The target was a heavy metal-binding family protein from Ruminococcus.

Target sequence: MVKMTLGVEGMMCPHCEAHVNEDISKAFKVESVVSDHDANTTVVVAEAAISEGELKKVIDEAGYKLVSYACENA

Starting nanobody, numbered sequentially along the chain: QVQLVESGGGLVQAGGSLRLSCAASGFTSNPRIDYWYRQAPGKEREWVAAIIYRRGRIEYADSVKGRFTISRDNAKNTVYLQMNSLKPEDTAVYYCYVFSGGNYWGQGTQVTVSA

The predicted pose of the binder on its target:
């Protein structure tokens, strides 16, 4: 399993977490997606790494901004 | 220079209505997201409403859902919050917040709802 920790700006409400989680889950095969609008983070766990560029596209299209990306084995 | 100016606040009796405006200037493109927040005396700032343009998403806090409506007039570059069926607990300073290539806050407008 691979854990990707994303910094996400623009999530300023509780429903924004669900928007990001939903859009990522629709675009990629994931084990889990958890967003936290207070921490400005989204954590994605999947069998294979998803590139920063692919995640940036989905987050931008959702209306938010990807500002950091870290990937590690989980 | 980007500026946000809220207006439309005031004193109103319970059950009344107000329409808040947030006039934006200095932006080169439409914002990605408009938010409304409020802060009552002695309380933390709380989210009220959001309009997210790319997905056509509109969301409200549970406490205002069905009573408040967020909207935008693109020609005037202005966001509105229509507040109906106002309650004393809606008393607060209301802030607009714009996410558009950056983070921008307005100065706030006071809303006071008397019993």
């Amino acid at each position: 399993m691979v854990k990707m920790t994303l910094g996400v700006e623009g999530m300023m409400c509780p429903h924004c977490e669900a928007h990001v989680n939903e859009d990522i889950s629709k675009a990629f095969k994931v084990e889990s997606v958890v967003s936290d609008h207070d921490a400005n983070t989204t954590v994605v766990v999947a069998e294979a790494a998803i590139s920063e560029g692919e995640l940036k596209k989905v987050i931008d299209e959702a209306g938010y901004k990807l500002v950091s990306y870290a990937c590690e084995n989980a | 220079q980007v500026q946000l100016v809220e207006s439309g606040g005031g004193l109103v009796q319970a059950g009344g209505s107000l329409r808040l405006s947030c006039a934006a200037s200095g932006f080169t493109s439409n914002p990605r997201i408009d938010y409304w927040y409020r802060q009552a005396p002695g309380k933390e700032r709380e989210w009220v409403a959001a309009i997210i343009y790319r997905r056509g998403r509109i969301e409200y806090a549970d406490s205002v859902k069905g009573r408040f409506t967020i909207s935008r007039d693109n020609a005037k570059n202005t966001v509105y919050l229509q507040m109906n069926s106002l309650k004393p607990e809606d008393t607060a300073v209301y802030y607009c917040y714009v996410f558009s290539g950056g983070n921008y806050w307005g100065q706030g407008t006071q809303v006071t709802v008397s019993a």

All structures and binding effects described here were computed rather than measured, and would need to be confirmed by experiment.

## Step 1: E59D

When E59D was introduced into the starting design, the initial running best, predicted binding declined. Glu59 in CDR2 had rested against the target's His15 and His19 and hydrogen-bonded to the latter. The variant could not be placed reliably, but aspartate keeps the charge while losing a methylene group, which suggested that reach mattered here.

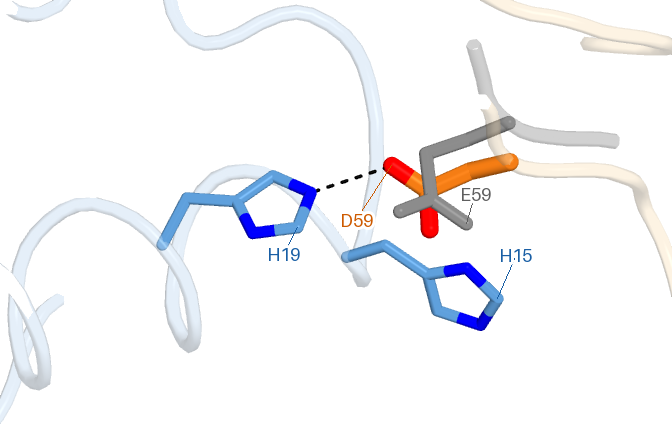
E59D near target His15 and His19, with the old side chain in gray, the new one in orange and target residues in blue. Only one of the repeated predictions is pictured each time, with dashes for its possible hydrogen bonds; the description keeps to bonds found in a majority of the models.

## Step 2: P31R + R32H + I52S

According to the prediction, the P31R + R32H + I52S variant bound worse than the running best. The nanobody's Arg32 had formed a salt bridge with target Asp60 and a hydrogen bond to the backbone of target Tyr64, whereas Ile52 made only glancing contact and Pro31 nothing steady. A shorter, mostly neutral histidine might have lost those bonds, although the variant's position was uncertain.

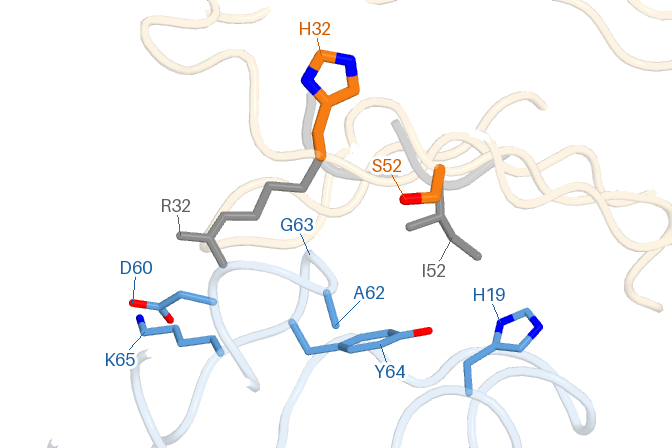
R32H and I52S near target His19, Asp60 and Tyr64.

## Step 3: I52T + R57V + Y97D

The mutations I52T + R57V + Y97D were estimated to weaken binding. The nanobody's Arg57 had paired with target Asp23, and its Tyr97 had lain against target Met12. No dependable complex emerged. Valine cannot form a salt bridge and aspartate is a poor partner for methionine, but neither effect could be separated from the change at position 52.

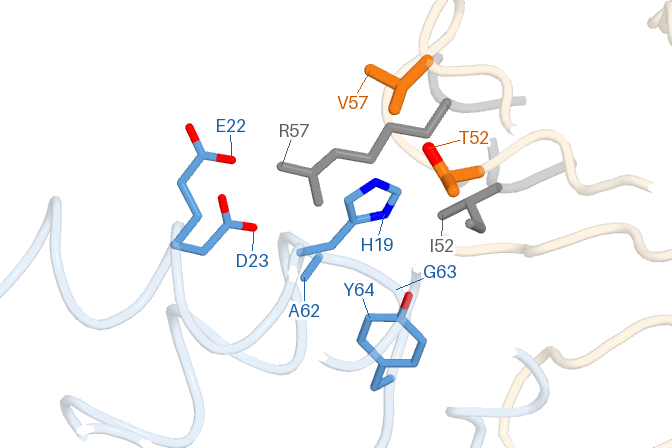
R57V and I52T near target His19, Asp23 and Ala62.

## Step 4: R54L + Y97W + N103D

With R54L + Y97W + N103D in the running best, modelled binding declined. Leucine could not reproduce the hydrogen bond from the nanobody's Arg54 to the backbone of target Asp60. Tryptophan would also add bulk beside target Met12, and aspartate a like charge near target Glu9. Without a trustworthy structure, all three remained possible causes.

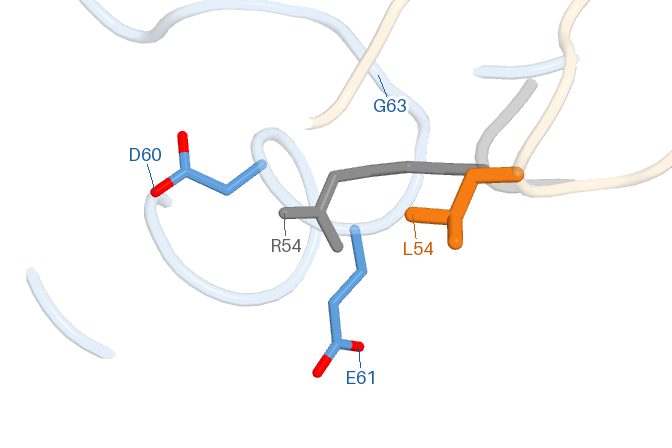
R54L near target Asp60, Glu61 and Gly63.

## Step 5: R55Y + Y97S + F99R

The R55Y + Y97S + F99R variant was predicted to bind far worse than the running best. It gave up the arginine at position 55 that had paired with target Asp23, along with two aromatic rings: Tyr97 against target Met12, and Phe99 across target Glu9, Gly10, Tyr64 and Lys65. The new geometry was unresolved, but disturbing several patches together plausibly explained the size of the loss.

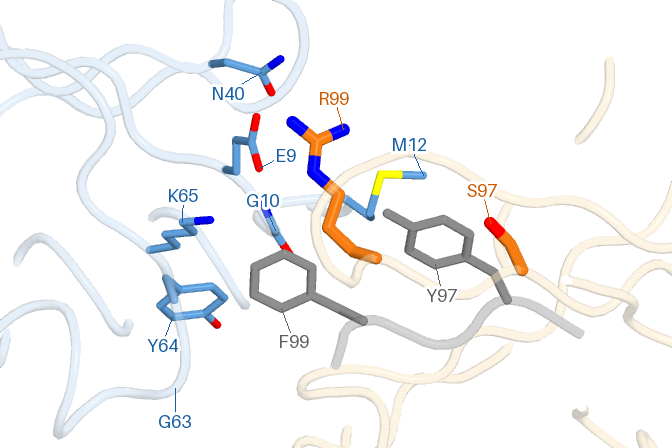
F99R and Y97S near target Glu9, Met12, Tyr64 and Lys65.

## Step 6: Y35F

Y35F was expected to weaken binding. Tyr35 in CDR1 had nestled against the target's Met12, Cys13 and Cys16 while hydrogen-bonding to its backbone at Gly10 and Met12. Phenylalanine lacks only the hydroxyl, so those bonds probably contributed, although the variant could not be positioned with confidence.

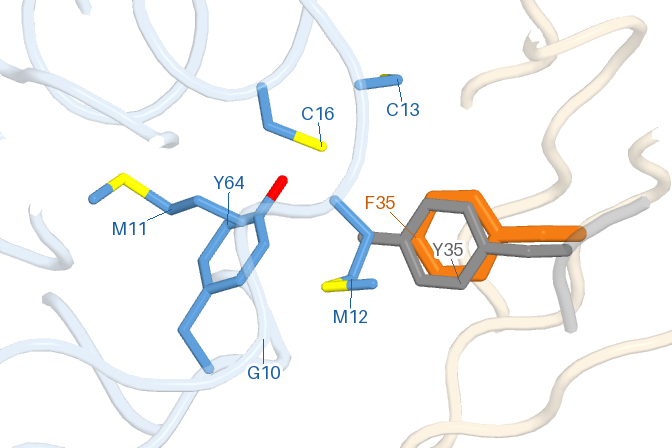
Y35F near target Gly10, Met12, Cys13 and Cys16.

## Step 7: I33T

When I33T was introduced, predicted binding fell sharply. The nanobody's Ile33 had leaned against target Tyr64, and no reliable arrangement was found with threonine. Both side chains are β-branched, but threonine is smaller and polar, so this contact appeared to need hydrophobic bulk.

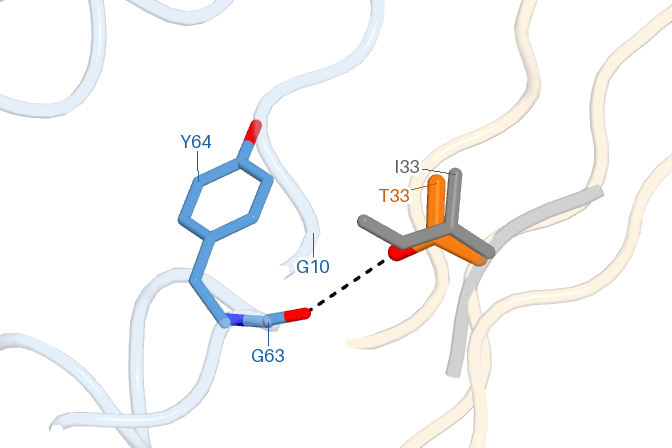
I33T near target Gly10, Gly63 and Tyr64.

## Step 8: F99W

According to the prediction, the F99W variant bound far worse than the running best. Phe99 in CDR3 had spanned two stretches of the target, Glu9–Gly10 and Tyr64–Lys65. Aromatic character alone was evidently insufficient. The larger indole may not have fitted this space, though the model was too uncertain to show a clash.

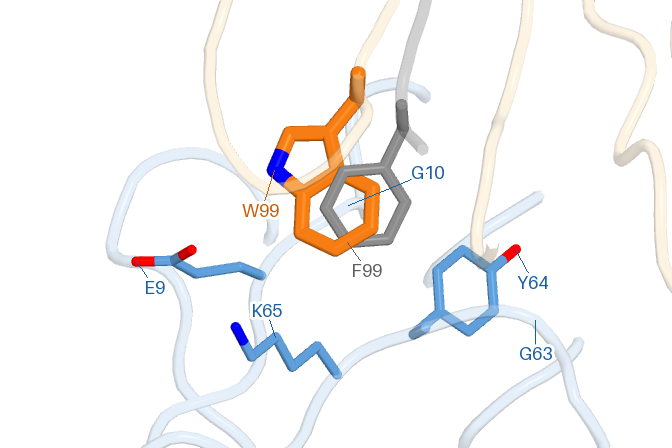
F99W near target Glu9, Gly10, Tyr64 and Lys65.

## Step 9: Y35R + R57K + F99V

Y35R + R57K + F99V was estimated to weaken binding greatly. Lysine retained the charge that had paired with target Asp23, but the nanobody lost both the ring and hydroxyl of Tyr35 and the broad face of Phe99. These losses seemed the likelier causes, given steps 6 and 8, although the new contacts could not be established.

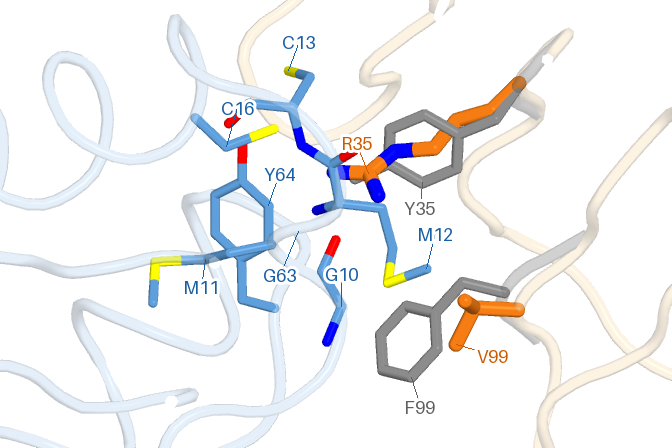
Y35R and F99V, overlaid on the earlier design's pose, near target Gly10, Met12 and Tyr64.

## Step 10: R32Q + R55L + R57S

On introducing R32Q + R55L + R57S, computed binding dropped steeply. All three nanobody arginines had formed salt bridges, Arg32 with target Asp60 and the others with target Asp23. The variant had no well-defined placement, consistent with a need for some positive charge opposite these acidic helices.

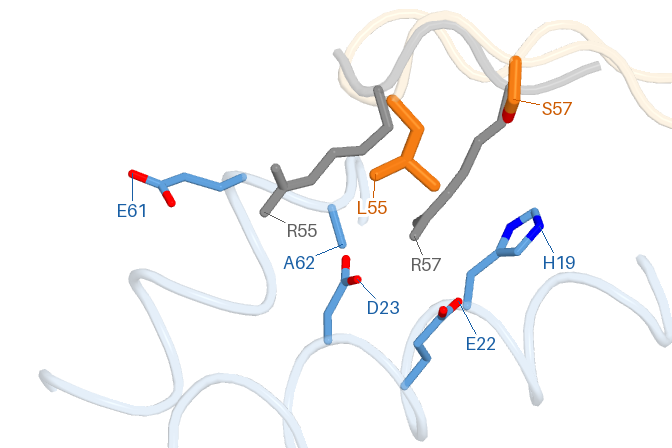
R55L and R57S, overlaid on the earlier design's pose, near target His19, Asp23 and Glu61.

## Step 11: R32Y + I52S + N103E

The prediction had the R32Y + I52S + N103E variant binding worse than the running best. As in step 2, the nanobody lost its charged partner for target Asp60 and the light hydrophobic contacts of Ile52. Its new Glu103 might also have repelled target Glu9, but the uncertain structure left these explanations open.

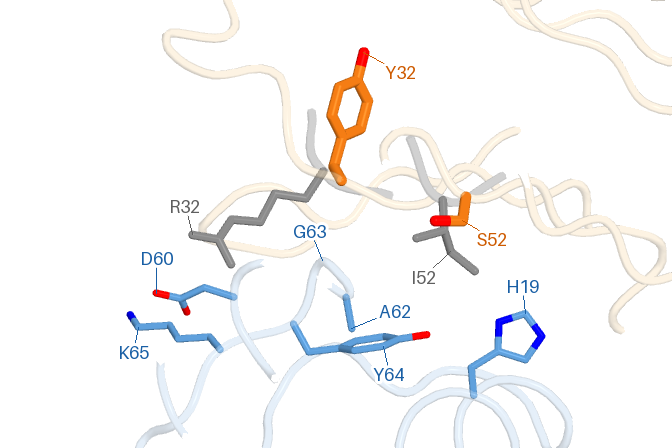
R32Y and I52S near target His19, Asp60 and Tyr64.

## Step 12: G102R

G102R was expected to weaken binding substantially. Gly102 in CDR3 had made no persistent contact with the target, and the variant could not be reliably placed, so contacts did not explain the result. Glycine may have permitted a loop conformation that arginine disfavored.

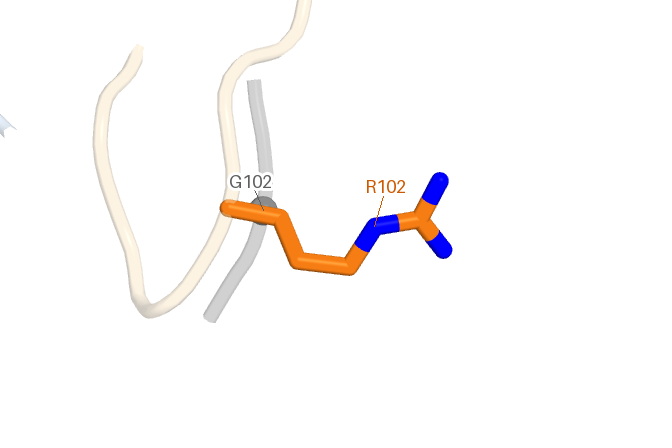
G102R, with no target residue close enough to be drawn.

## Step 13: R57N + Y97L + N103Y

When R57N + Y97L + N103Y was introduced, predicted binding improved, and this variant became the running best. Whereas the nanobody's Asn103 had only brushed target Glu9, Tyr103 lay against the target's Glu9, Gly10 and Met12 and hydrogen-bonded to Glu9 and the Gly10 backbone. Leu97 preserved the contact with target Met12. Asn57 stayed against target His19 but gave up the salt bridge to Asp23.

Elsewhere in the nanobody, Arg55 gained contact with target His19 and a salt bridge to Glu22, and Gly101 gained a backbone hydrogen bond to target Lys65. Arg32 lost its bonds to target Asp60 and Tyr64, and Arg54 its contact with target Gly63. The new tyrosine was a plausible source of the improvement, but this step did not isolate it.

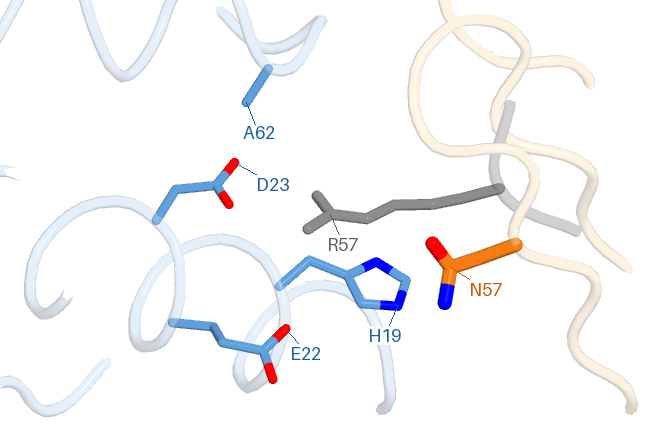
R57N near target His19, Glu22 and Asp23.

## Step 14: G101D

According to the prediction, the G101D variant bound far better than the running best, and it was carried forward. The backbone hydrogen bond to target Lys65 gave way to a marginal contact, and the nanobody's Trp105 left target Met12, while its Arg32 regained the bonds to target Asp60 and Tyr64. The local contacts did not account for so large a gain. Longer-range attraction to the lysine, or a more ordered CDR3, may have contributed.

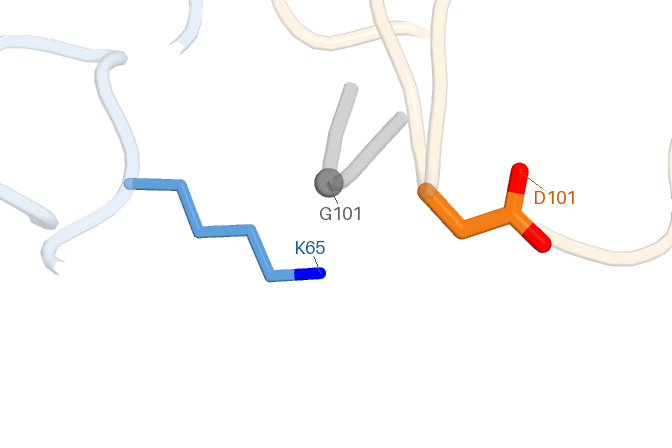
G101D near target Lys65.

## Step 15: Y103G

Y103G was estimated to weaken binding. Glycine retained none of the tyrosine's steady contacts with the target's Glu9, Gly10 and Met12. This single mutation supported a contribution from the nanobody's Tyr103, probably through its ring and hydrogen bonds, although added loop flexibility could also have played a part.

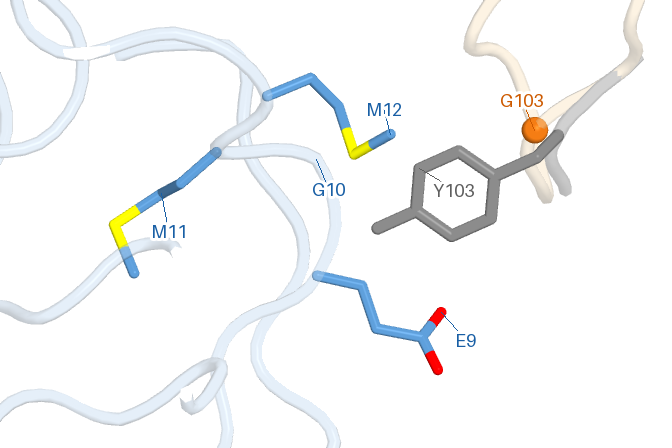
Y103G near target Glu9, Gly10 and Met12.

## Step 16: I52L + N57Y + F99I

With I52L + N57Y + F99I in the running best, modelled binding declined markedly. The nanobody's Asn57, beside target His19, became a bulky ring, while Phe99 lost the flat surface it had presented to target Gly10 and Tyr64. No credible placement resulted. The loss matched other replacements of Phe99, but could not be assigned to that position alone.

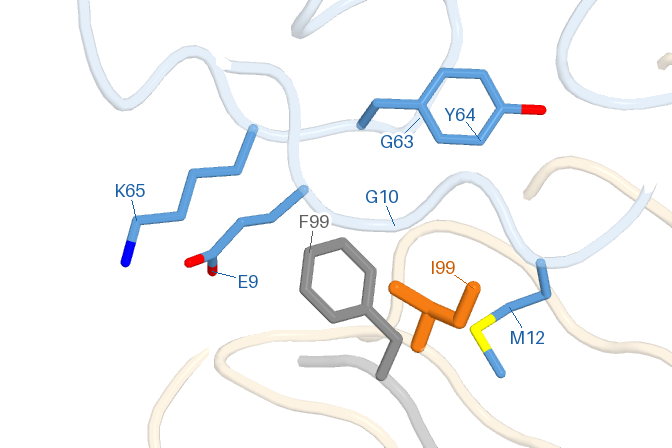
F99I near target Glu9, Gly10, Tyr64 and Lys65.

## Step 17: I52H + R54Y + Y103R

The I52H + R54Y + Y103R variant was predicted to bind worse than the running best. The nanobody's Arg103 formed a salt bridge with target Glu9 and still touched Met12, but no longer engaged Gly10. Tyr54 lay against target Glu61 and Gly63 without the salt bridge that Arg54 had by then made to Glu61, and His52 met target His19. The nanobody's Glu59 and Phe99 also lost packing against target His19 and Lys65, respectively. The new contacts apparently did not compensate for these losses.

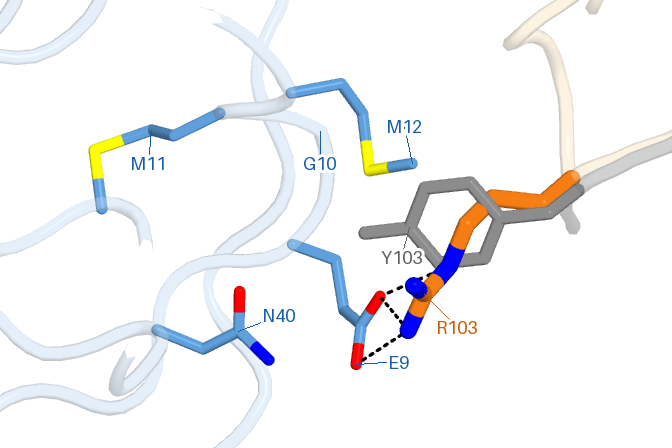
Y103R near target Glu9, Gly10 and Met12.

## Step 18: Y35V + R54N + R55I

Y35V + R54N + R55I was expected to weaken binding severely. It removed the tyrosine bonded to the target's backbone at Gly10 and Met12, together with the arginines paired with target Glu61, Glu22 and Asp23. The variant's orientation was unclear, but valine lacks a hydroxyl and neither asparagine nor isoleucine is charged, so both patches probably suffered.

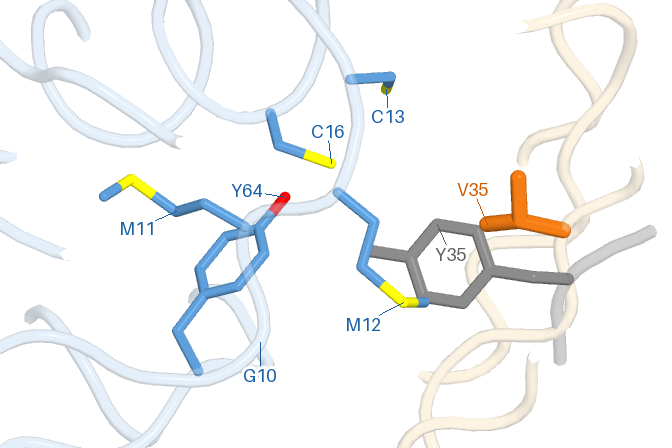
Y35V near target Gly10, Met12, Cys13 and Cys16.

## Step 19: N57R + L97Y + Y103D

When N57R + L97Y + Y103D was introduced, predicted binding fell far below that of the running best. The two reversions restored the nanobody's Arg57 salt bridge to target Asp23 and returned Tyr97 to target Met12. Its Arg55 shifted from target His19 and Glu22 toward Glu61, and Asp103 made no lasting contact. Loss of the tyrosine, perhaps compounded by repulsion from target Glu9, was a reasonable explanation, though the reversions may have contributed.

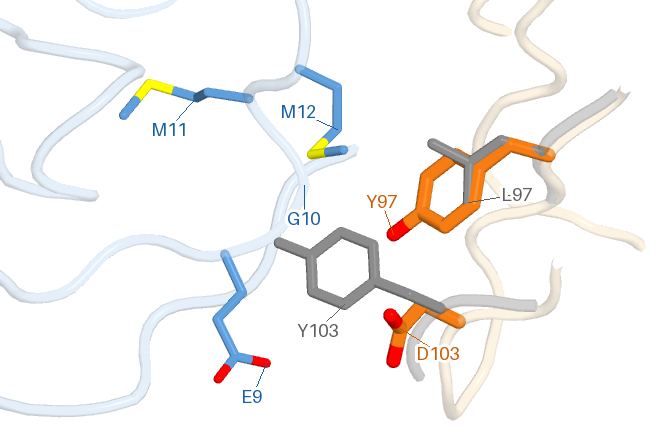
Y103D and L97Y near target Glu9, Gly10 and Met12.

## The final design and the target's preferences

The best design was that of step 14, which carried R57N + Y97L + G101D + N103Y and was predicted to bind far better than the starting nanobody.

Final sequence: QVQLVESGGGLVQAGGSLRLSCAASGFTSNPRIDYWYRQAPGKEREWVAAIIYRRGNIEYADSVKGRFTISRDNAKNTVYLQMNSLKPEDTAVYYCLVFSDGYYWGQGTQVTVSA

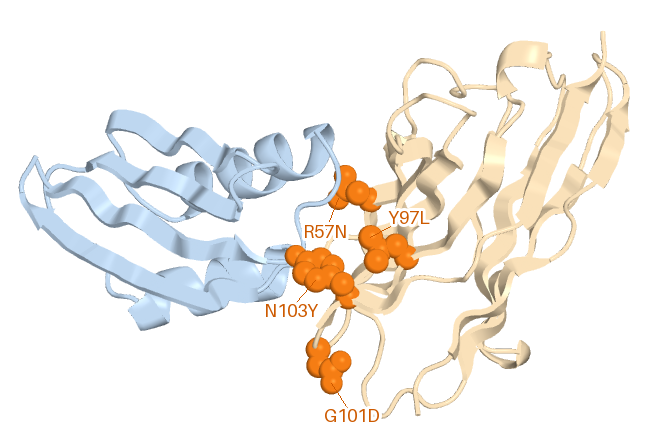
The final complex, with the target in pale blue, the nanobody in pale orange and side chains that differ from the start as orange spheres.

The predictions favored a binder that surrounded the target's Gly10–Cys13 loop with hydrophobic side chains and hydrogen-bonded to its backbone. The nanobody's Tyr35, Tyr37 and Tyr103 did both, with Leu97 against target Met12 and Trp47 against target Cys13, Pro14 and His15, although positions 37 and 47 were never varied. Beside target Tyr64, the preferred residues were a hydrophobic Ile33 and a phenylalanine at position 99.

Opposite the target's acidic helices, the predictions favored arginines at nanobody positions 32, 54 and 55, while a neutral residue was tolerated at 57 alongside other changes. They also favored the reach of Glu59 toward the target's histidines, and aspartate at 101, whose large benefit remained only partly explained.

The single changes to avoid, by these predictions, were shortening the nanobody's Glu59, removing the Tyr35 hydroxyl, exchanging Ile33 for threonine, enlarging Phe99, stripping the Tyr103 side chain and replacing Gly102 with arginine. Every variant with a charged residue at 103 also fared worse, though always in combination with other mutations.